# Building an Antibody Interface on Diphthamide Biosynthesis Protein 3

The target is diphthamide biosynthesis protein 3 from Bilateria, a small metal-binding protein that helps make diphthamide, a modified residue of elongation factor 2. The sequence used may be one domain of it.

Target sequence: MAMFHDEVEIEDFQHDEDTETYFYPCPCGNNFSITKENLENGDDVAMCPSCSLIIKGIYDKDQGLL

The binder is an antibody Fv, a heavy and a light variable domain. Its residues are numbered sequentially along each chain as shown.

Starting design: VH: QVQLQESGPGLVKPSETLSLTCTVSGGSVSNKYSYHGWIRQPPGKGLEWIGSIHHRGISLYNPSLKSRVTISVDTSKNQFSLKMNSMTAADTAVYYCARRDQLKQKGGGYPFTPAFVYWGQGTLVTVSS VL: QSALTQPPSVSGAPGQRVAISCTGSSAIDFGIDGAHWYQQLPRTAPKLLIYGNTNRASGVPDRFSGSQSGTSASLVITGLQPEDEADYFCQSFDRSLNAHVFGTGTKVTVL

Computed backbone of the complex, before any changes:
């Protein structure tokens, strides 16, 4: 069972247009990330590749992604 | 532009609590993409990370120090602080406050990587034995 | 115990090349977490030099370069100058400790 470290609005993530991915800083010195495609498919888990932490990306599909 | 400045006592008695404050200017302690923290350096020795905190209260501490360390943020004063209990002679060091910011990078799978970009000038804390 | 090991010292004459290794334990992955390098001039705070293995921080001369190979990272100084005499620290993240870690430090001496 995954334990969310925090819940963060997706508009507070840093967006990278080249990779279509949203990033939010992790305590460990890497980033939580989630792709635009995964968000649009209903996934709300942003994972950090360096540690066991995850956060929930809060996203309202009706507002769209930039 | 962003500047950090430590303040606090330079002398602490054994078993007492160290309390240091770092004032942030030219930027905000509440920056969404920054972690603020403390790093120390015993005289003539290397650097040891103590801990870091995000303004939302998300924190990480060095496991070797976690039981006696608290880092906190005061957004109204644009400051963050270190409290370290049970000081001993081994804790004599220069204490730096530091800010870890996101930096854009090329050629990686992650376009943003954080690093300790801003450092205070450091303050020597001596624990008399 | 430090998860990042550096040689205690290296030296070179002006104009020469020096290299500083940073060797990580099995808990270190520079490809994921990056190696960051800091220069500390005598009696000053550390200054960010290289981040994310290879990227130079603002204002850092191009004679400084970084690289990594899994659990090993390297800082190279070409065209060594007297002002490069300093302590150099690598830094990354130890996944087993869940902690930021600094290397043991390397004193660069310009002969």
């Amino acid at each position: 069972m995954a334990m969310f470290h925090d819940e963060v609005e997706i508009e507070d993530f840093q967006h990278d247009e080249d990779t279509e991915t949203y990033f939010y800083p992790c305590p460990c010195g890497n980033n939580f990330s989630i792709t635009k495609e995964n968000l649009e498919n209903g996934d709300d888990v942003a994972m950090c590749p360096s540690c066991s932490l995850i956060i929930k990306g809060i996203y309202d599909k009706d507002q769209g992604l930039l | 532009q962003v500047q950090l400045q430590e303040s606090g006592p330079g002398l602490v008695k054994p078993s007492e609590t160290l309390s240091l404050t770092c004032t942030v200017s030219g930027g905000s302690v509440s920056n969404k993409y920054s972690y603020h923290g403390w790093i120390r350096q015993p005289p003539g020795k290397g650097l040891e990370w103590i801990g870091s905190i995000h303004h939302r209260g998300i924190s990480l501490y060095n496991p070797s120090l976690k039981s006696r360390v608290t880092i906190s943020v005061d957004t109204s004063k644009n400051q963050f602080s270190l409290k370290m209990n049970s000081m001993t002679a081994a804790d004599t060091a220069v204490y730096y406050c530091a800010r870890r910011d996101q930096l854009k990078q090329k050629g990686g799978g992650y376009p943003f990587t954080p690093a300790f970009v801003y450092w205070g000038q450091g303050t020597l804390v001596t624990v008399s034995s | 115990q430090s998860a990042l090991t550096q040689p205690p010292s290296v030296s070179g004459a002006p104009g020469q090349r020096v290299a500083i290794s940073c060797t990580g334990s099995s808990a270190i992955d520079f490809g994921i977490d990056g190696a960051h390098w800091y220069q500390q001039l005598p009696r000053t705070a550390p200054k960010l030099l290289i981040y994310g293995n290879t990227n130079r921080a603002s204002g850092v001369p191009d004679r400084f370069s970084g690289s990594q190979s899994g659990t090993s990272a390297s800082l190279v100084i070409t065209g060594l100058q007297p002002e490069d005499e300093a302590d150099y620290f690598c830094q990354s993240f130890d996944r087993s400790l869940n902690a930021h870690v600094f290397g043991t430090g390397t004193k660069v001496t310009v002969l």

Every structure here is a model, and every verdict on binding is computed from the modelled interface, not measured.

The site on the target combines three kinds of surface. Asp6, Glu7, Asp12 and Asp16 supply negative charge. Phe23, Pro25 and Pro27 offer greasy, ring-shaped surface, with Cys26 and Cys28 alongside. Gly29, Asn30, Asn31 and Ser50 add a polar edge. In the starting design, heavy Lys32 and Arg56 pair with the acids, heavy CDR-H3 covers Phe23 and its surroundings, and the light chain sits near Cys28 and Ser50.

Each step below changes the best design so far, called the baseline.

## 1. Heavy tyrosine 35 to phenylalanine

Heavy Tyr35, in CDR-H1, packs against target Pro25, Cys26 and Pro27, and its side chain hydrogen-bonds to the backbone of Pro25. The mutation removes only the hydroxyl group.

Affinity is expected to stay about the same, so the baseline stands. Phe35 keeps the packing and adds target Phe4, but the hydrogen bond goes, and heavy Arg56 loses its links to Asp6 and Glu7. The retained aromatic ring probably offsets much of the loss.

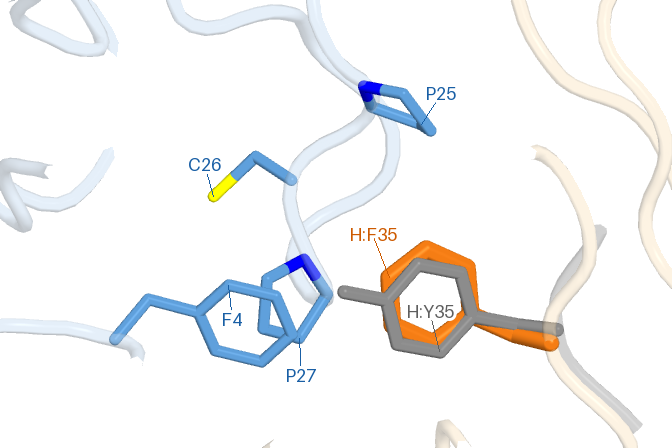
Heavy tyrosine 35 (gray) to phenylalanine (orange), with target Phe4, Pro25, Cys26 and Pro27 in blue. Throughout, dashed lines are the polar contacts of just the one model drawn; a bond that most other predictions lack is treated as absent in the text.

## 2. Heavy phenylalanine 112 to tryptophan

Heavy Phe112, in CDR-H3, packs on target Gln14 and Phe23, while its backbone hydrogen-bonds to Asn31. Tryptophan is a larger aromatic.

Binding is predicted to be neither improved nor impaired, and the baseline is kept. The new side chain is not placed reliably enough to read its contacts; a second aromatic may simply be tolerated here.

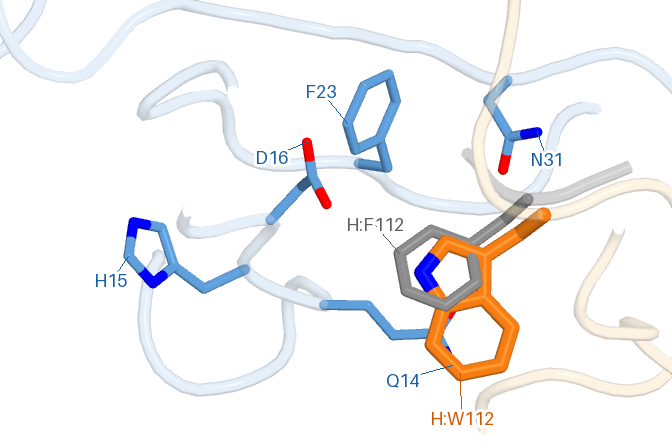
Heavy phenylalanine 112 to tryptophan, near target Gln14, His15, Asp16, Phe23 and Asn31.

## 3. Light asparagine 98 to serine

Light Asn98, in CDR-L3, makes only marginal contact with target Cys51. Serine is shorter but still polar.

No real change in affinity is expected, and the baseline is unchanged. Ser98 has no lasting contact with the target, which fits a position that had little to lose.

## 4. Heavy tyrosine 33 to threonine, heavy tyrosine 35 to arginine, heavy proline 111 to phenylalanine, light phenylalanine 93 to methionine

Heavy Tyr33 packs on target Asp12, Gln14 and Pro25, and its side chain hydrogen-bonds to the backbone of Asp12. Heavy Tyr35 covers the Pro25 to Pro27 stretch, heavy Pro111 touches Asp16 and Phe23, and light Phe93 packs on Cys28.

Together these mutations are predicted to impair binding, so none is carried forward. None of the new side chains has a dependable position. Losing two tyrosines beside Pro25 is a plausible factor, but the four effects cannot be separated.

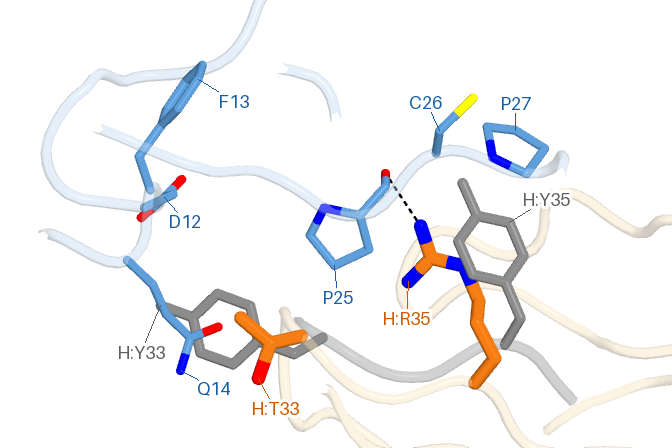
Heavy tyrosine 33 to threonine and tyrosine 35 to arginine, around target Asp12, Phe13, Gln14, Pro25, Cys26 and Pro27.

## 5. Heavy phenylalanine 112 to leucine, light phenylalanine 93 to tryptophan

Heavy Phe112 still packs on target Gln14 and Phe23, and light Phe93 on Cys28. One mutation gives up a ring; the other enlarges one.

The pair is expected to leave affinity roughly where it was, and the baseline stays. Neither new side chain is modelled with confidence, so the contacts do not show whether both are harmless or one offsets the other.

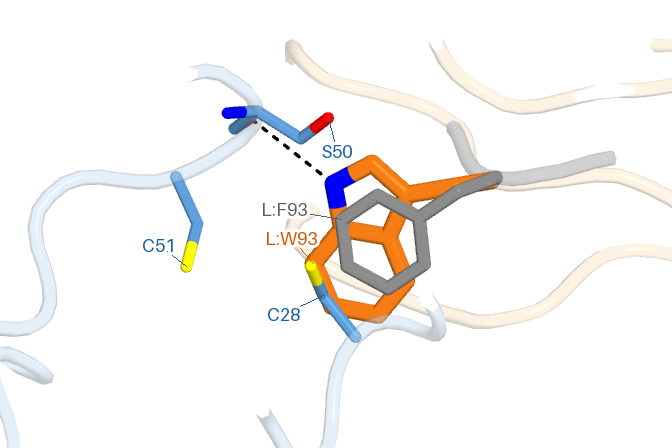
Light phenylalanine 93 to tryptophan, with target Cys28, Ser50 and Cys51.

## 6. Heavy isoleucine 58 to threonine

Heavy Ile58, in CDR-H2, packs on target His5, Asp6 and Pro27. Threonine has a similar shape but is more polar.

The prediction is again no meaningful change, and isoleucine remains. Thr58 still touches His5 and Pro27 but not Asp6, and hydrogen bonds from heavy Tyr35, heavy Arg56 and light His100 disappear. The similar shape may explain why the swap is tolerated.

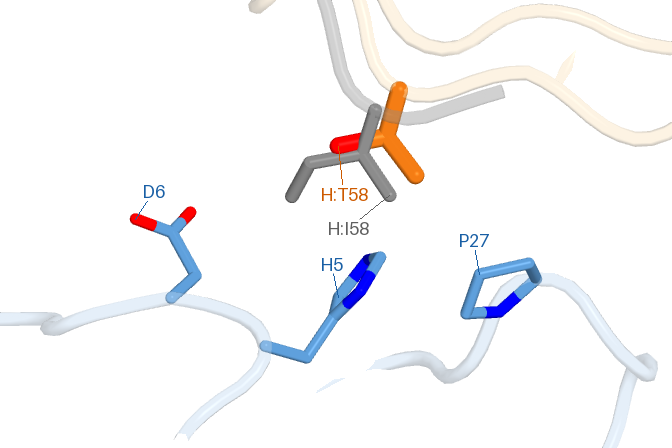
Heavy isoleucine 58 to threonine, with target His5, Asp6 and Pro27.

## 7. Light aspartate 33 to serine

Light Asp33, in CDR-L1, hydrogen-bonds to target Ser50. Serine is smaller and uncharged.

Binding is predicted to hold steady, and the baseline does not move. Ser33 has no reliable placement, but the result suggests that a negative charge is not essential here.

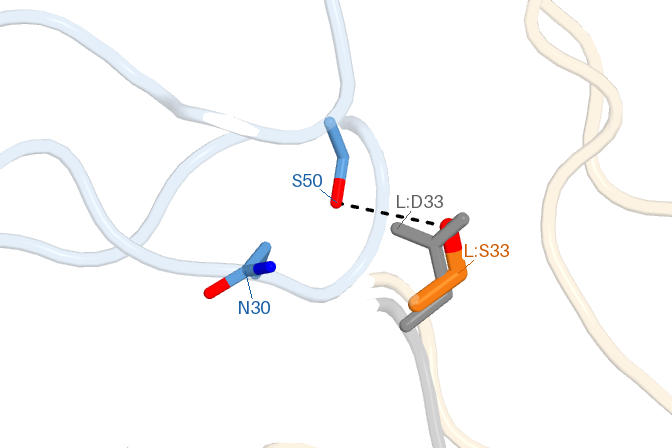
Light aspartate 33 to serine, with target Asn30 and Ser50.

## 8. Heavy phenylalanine 112 to arginine, light asparagine 98 to arginine

Heavy Phe112 packs on target Gln14 and Phe23; light Asn98 only grazes Cys51. Both mutations bring in a long, positively charged side chain.

This pair is expected to reduce affinity, and it is dropped. Neither arginine is confidently positioned. Replacing a ring next to Phe23 with a charge is a likely contributor, though light Arg98 may share the blame.

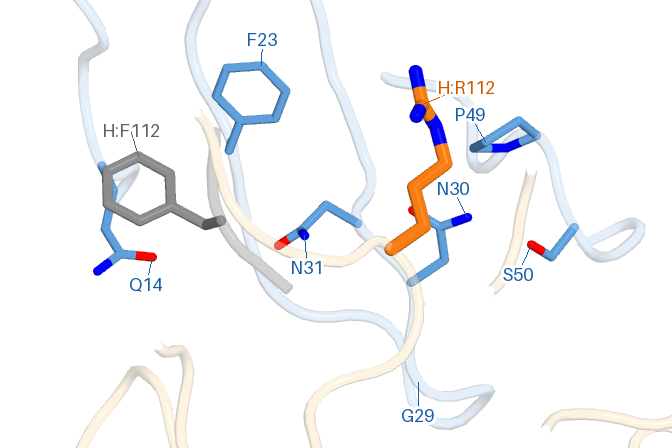
Heavy phenylalanine 112 to arginine, laid onto the earlier design's pose, with target Gln14, Phe23, Gly29, Asn30, Asn31, Pro49 and Ser50.

## 9. Heavy proline 114 to tyrosine

Heavy Pro114, near the end of CDR-H3, touches only target Gly29. Tyrosine is larger, with an aromatic ring and a hydroxyl group.

This single mutation is predicted to improve binding by a large margin, and it becomes part of the baseline. Tyr114 packs on Pro25, Gly29, Asn30 and Asn31 and hydrogen-bonds to Asn31. Heavy Tyr110 also reaches Asn31, while heavy Gln102 loses its bond there. The likely reason is the greater reach of a side chain both aromatic and polar.

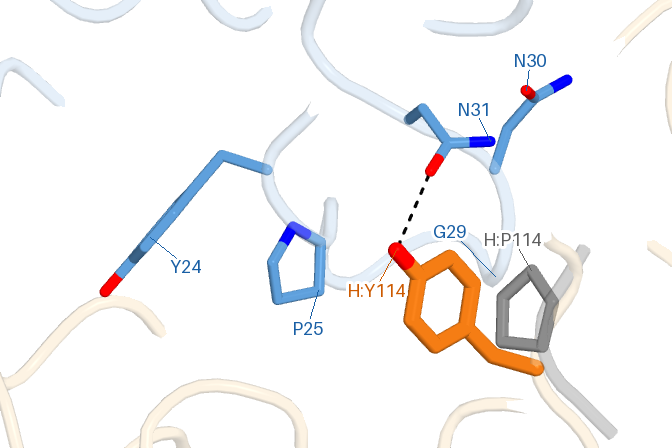
Heavy proline 114 to tyrosine, with target Tyr24, Pro25, Gly29, Asn30 and Asn31.

## 10. Heavy arginine 100 to glycine, heavy phenylalanine 112 to leucine, heavy tyrosine 114 to isoleucine, light aspartate 33 to glutamine

Heavy Arg100 uses its side chain to hydrogen-bond to the backbone of target Pro27. Heavy Phe112 packs on Gln14 and Phe23, heavy Tyr114 has the contacts just described, and light Asp33 bonds to Ser50.

The set is expected to reduce affinity greatly, so the baseline is retained. Gly100 touches nothing steadily, Leu112 keeps only Phe23, and Ile114 loses both asparagines. Light Gln33 gains contacts with Cys28, Gly29 and Asn30, evidently without rescuing the design. Lost side-chain reach in CDR-H3 is a reasonable suspect, but no single mutation can be blamed.

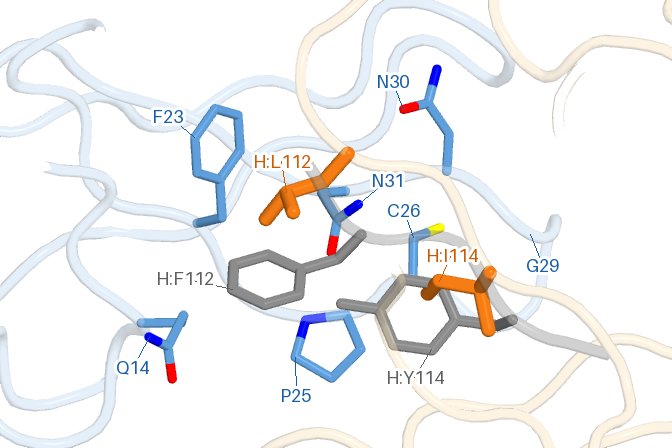
Heavy tyrosine 114 to isoleucine and phenylalanine 112 to leucine, with target Gln14, Phe23, Pro25, Cys26, Gly29, Asn30 and Asn31.

## 11. Light aspartate 33 to asparagine, light arginine 95 to lysine

Light Asp33 hydrogen-bonds to target Ser50, and light Arg95, in CDR-L3, packs on the same serine. The first mutation removes a negative charge; the second keeps a positive one.

Together they are predicted to improve binding, and both join the baseline. Asn33 keeps the bond to Ser50, while Lys95 makes only slight contact. Elsewhere, heavy Tyr110 gains a hydrogen bond to Ser33. The contacts do not clearly explain the gain: serine at light 33 also removed the charge, without benefit.

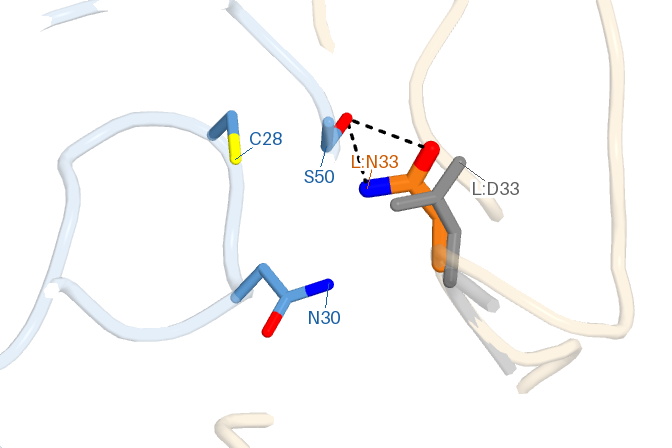
Light aspartate 33 to asparagine, with target Cys28, Asn30 and Ser50.

## 12. Heavy tyrosine 114 to isoleucine

Heavy Tyr114 packs on target Pro25, Gly29, Asn30 and Asn31 and bonds to Asn31. Here isoleucine replaces it alone.

Affinity is expected to fall sharply, and tyrosine stays. Ile114 retains Pro25 and Gly29, with a backbone-to-backbone hydrogen bond to Gly29, but no longer reaches the asparagines. New hydrogen bonds from heavy Tyr35 and Gln102 do not compensate. An aliphatic side chain probably cannot replace tyrosine's ring and hydroxyl.

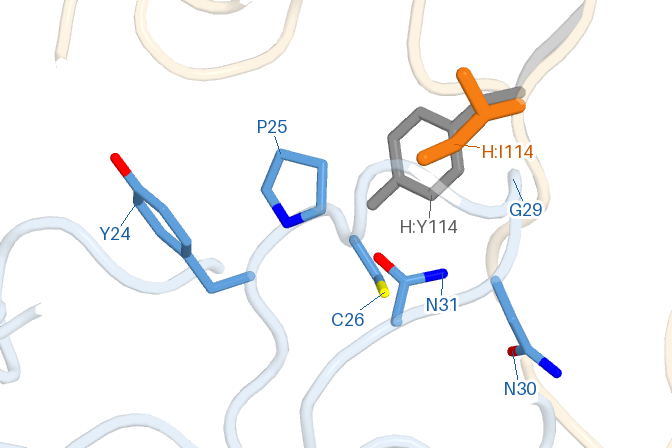
Heavy tyrosine 114 to isoleucine, with target Tyr24, Pro25, Cys26, Gly29, Asn30 and Asn31.

## 13. Heavy glycine 57 to tyrosine, heavy phenylalanine 112 to valine, heavy tyrosine 114 to phenylalanine, light phenylalanine 93 to isoleucine

Heavy Gly57 lies at the fringe, near target Asp6. Heavy Phe112 covers Gln14 and Phe23, heavy Tyr114 spans Pro25 to Asn31, and light Phe93 packs on Cys28.

The combination is predicted to impair binding severely, and the baseline survives intact. Tyr57 gains Tyr24, but Val112 loses Gln14. Phe114 keeps much of its packing without the hydrogen bond to Asn31. The missing hydroxyl may matter, though it is only one change among four.

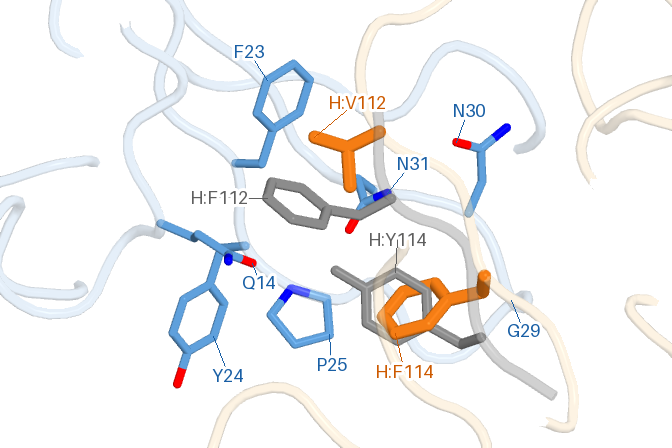
Heavy tyrosine 114 to phenylalanine and phenylalanine 112 to valine, with target Gln14, Phe23, Tyr24, Pro25, Gly29, Asn30 and Asn31.

## 14. Heavy tyrosine 33 to asparagine, heavy glycine 57 to serine, heavy tyrosine 110 to phenylalanine, light phenylalanine 93 to asparagine

Heavy Tyr33 packs on target Gln14 and Pro25 and bonds to the backbone of Asp12. Heavy Tyr110, in CDR-H3, packs on Phe23, Asn31, Ser33 and Pro49 and bonds to Ser33. Heavy Gly57 is peripheral, and light Phe93 meets Cys28.

Lower affinity is expected, and the set is rejected. Asn33 makes only weak contact, and Phe110 keeps Phe23 and Pro49 but loses Asn31 and Ser33. Removing two tyrosine hydroxyls is a plausible cost, not an isolated one.

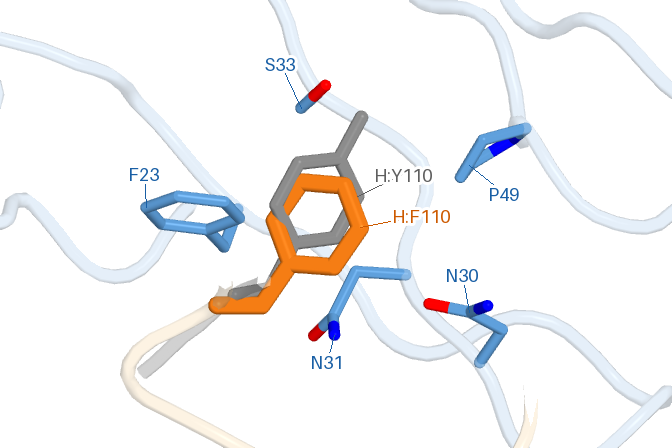
Heavy tyrosine 110 to phenylalanine, with target Phe23, Asn30, Asn31, Ser33 and Pro49.

## 15. Heavy tyrosine 35 to leucine, heavy arginine 56 to glutamate, heavy isoleucine 58 to leucine, heavy tyrosine 110 to glycine

Heavy Tyr35 packs along target Pro25, Cys26 and Pro27. Heavy Arg56 is close to Asp6, heavy Ile58 touches His5 and Pro27, and heavy Tyr110 reaches from Phe23 to Pro49.

These mutations are predicted to impair binding, leaving the baseline as it was. Leu35 keeps only Pro27, Leu58 holds its contacts, and Gly110 has none that last. Glycine's lack of a side chain is a likely part of the loss; Glu56, facing an acid, may be another.

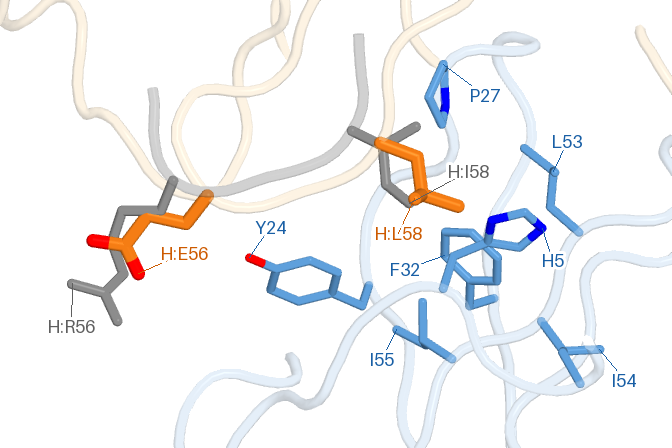
Heavy isoleucine 58 to leucine and arginine 56 to glutamate, with target His5, Tyr24, Pro27, Phe32, Leu53, Ile54 and Ile55.

## 16. Heavy tyrosine 33 to glutamate, heavy proline 111 to serine, heavy tyrosine 114 to valine, light lysine 95 to threonine

Heavy Tyr33 sits by target Asp12, Gln14 and Pro25; heavy Pro111 packs on Asp16 and Phe23. Heavy Tyr114 holds Pro25 to Asn31, and light Lys95 lightly touches Ser50.

A large reduction in affinity is expected, and nothing carries over. The new side chains cannot be located with confidence. Valine is, like isoleucine, a poor stand-in for Tyr114, so that swap probably contributes, but the other shares are unknown.

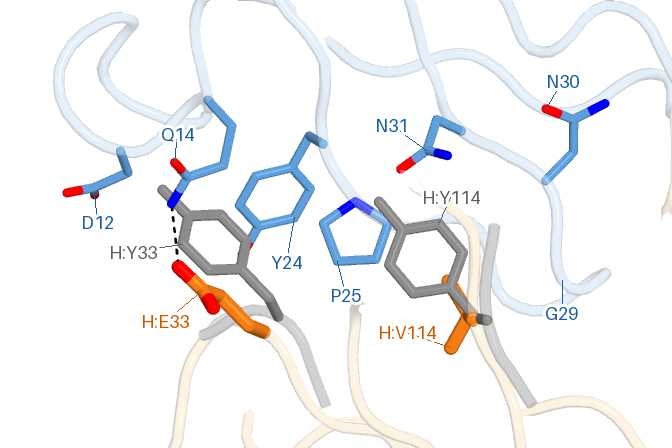
Heavy tyrosine 114 to valine and tyrosine 33 to glutamate, with target Asp12, Gln14, Tyr24, Pro25, Gly29, Asn30 and Asn31.

## 17. Heavy tyrosine 110 to tryptophan, light phenylalanine 93 to alanine

Heavy Tyr110 packs on target Phe23, Asn31, Ser33 and Pro49, with a hydrogen bond to Ser33. Light Phe93 packs on Cys28.

The two mutations together are predicted to impair binding, so tyrosine and phenylalanine remain. Trp110 keeps most of the packing but loses Asn31 and the bond to Ser33, and Ala93 hardly reaches Cys28. Alanine's small size likely costs contact, though the pair cannot be untangled.

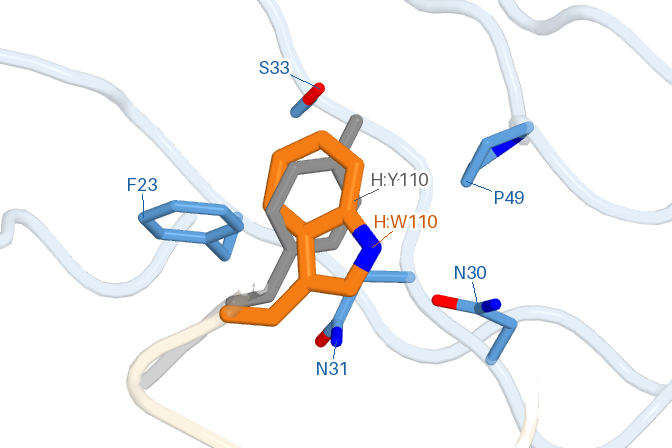
Heavy tyrosine 110 to tryptophan, with target Phe23, Asn30, Asn31, Ser33 and Pro49.

## 18. Heavy serine 59 to phenylalanine, heavy arginine 100 to glutamine, heavy lysine 104 to glutamate, heavy phenylalanine 112 to tyrosine

Heavy Ser59 and Lys104 have no steady contact with the target. Heavy Arg100 bonds to the backbone of Pro27, and heavy Phe112 packs on Gln14 and Phe23.

This group is expected to enhance affinity, and all four mutations enter the baseline. Phe59 only skims Pro27 and Leu53, Gln100 keeps its bond, Glu104 stays clear, and Tyr112 preserves the old contacts. Heavy Arg56 now pairs with Asp12, while Tyr114 gives up Asn31. With direct contacts so little changed, the source of the gain stays open.

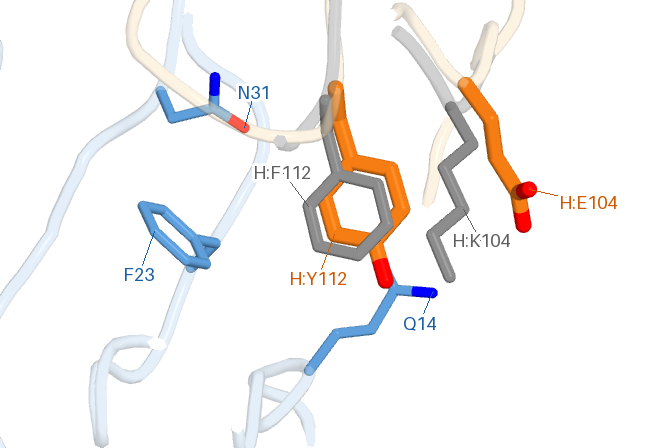
Heavy phenylalanine 112 to tyrosine and lysine 104 to glutamate, with target Gln14, Phe23 and Asn31.

## The final design

Final design: VH: QVQLQESGPGLVKPSETLSLTCTVSGGSVSNKYSYHGWIRQPPGKGLEWIGSIHHRGIFLYNPSLKSRVTISVDTSKNQFSLKMNSMTAADTAVYYCARQDQLEQKGGGYPYTYAFVYWGQGTLVTVSS VL: QSALTQPPSVSGAPGQRVAISCTGSSAIDFGINGAHWYQQLPRTAPKLLIYGNTNRASGVPDRFSGSQSGTSASLVITGLQPEDEADYFCQSFDKSLNAHVFGTGTKVTVL

The baseline after the last step is the best design overall. It combines the mutations of steps 9, 11 and 18 and is predicted to bind far better than the start, with moderate confidence in its modelled interface.

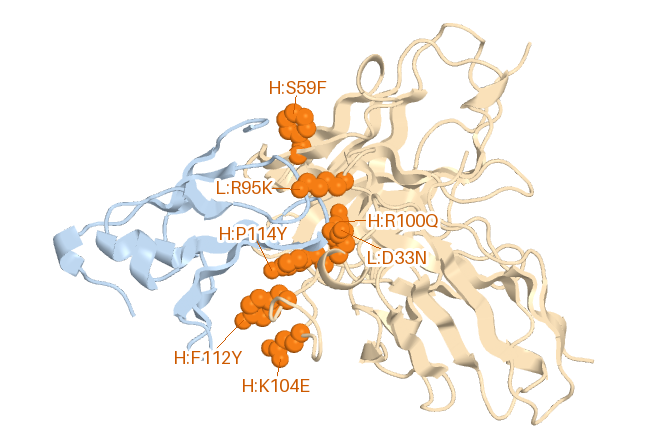
The whole final complex, target in pale blue and binder in pale orange, with side chains that differ from the start as orange spheres.

## What this target wants from a binder

The clearest lesson concerns heavy 114, beside target Pro25, Gly29 and Asn30. The predictions favor tyrosine: gaining it helps greatly, and isoleucine alone undoes much of the benefit. Phenylalanine and valine appear only in groups that do much worse. The hydrogen bond to Asn31 is not indispensable, since the final model lacks it.

Around target Phe23, the predictions favor an aromatic at heavy 112. Phenylalanine and tyrosine both serve, and tryptophan is tolerated. Leucine gives mixed results in combinations, while arginine and valine occur only in losing ones. At heavy 110, tyrosine is the safest choice, because phenylalanine, tryptophan and glycine all appear in weaker groups, though never alone.

In CDR-H1, heavy Tyr33 and Tyr35 suit the surface near Pro25. Position 35 accepts phenylalanine; other replacements at either position come only in weaker groups. Heavy Lys32 and Arg56 match the target's acids, so adding negative charge near Asp6 or Asp12 looks unwise, although no step tests this alone.

On the light chain, Phe93 is a sensible default against Cys28, and position 33 suits a small, polar, uncharged residue near Ser50. Asparagine there belongs to an improving pair, serine is neutral, and glutamine appears only in a failing group. What to avoid, above all, is trading the central tyrosines of CDR-H3 for aliphatic side chains or glycine.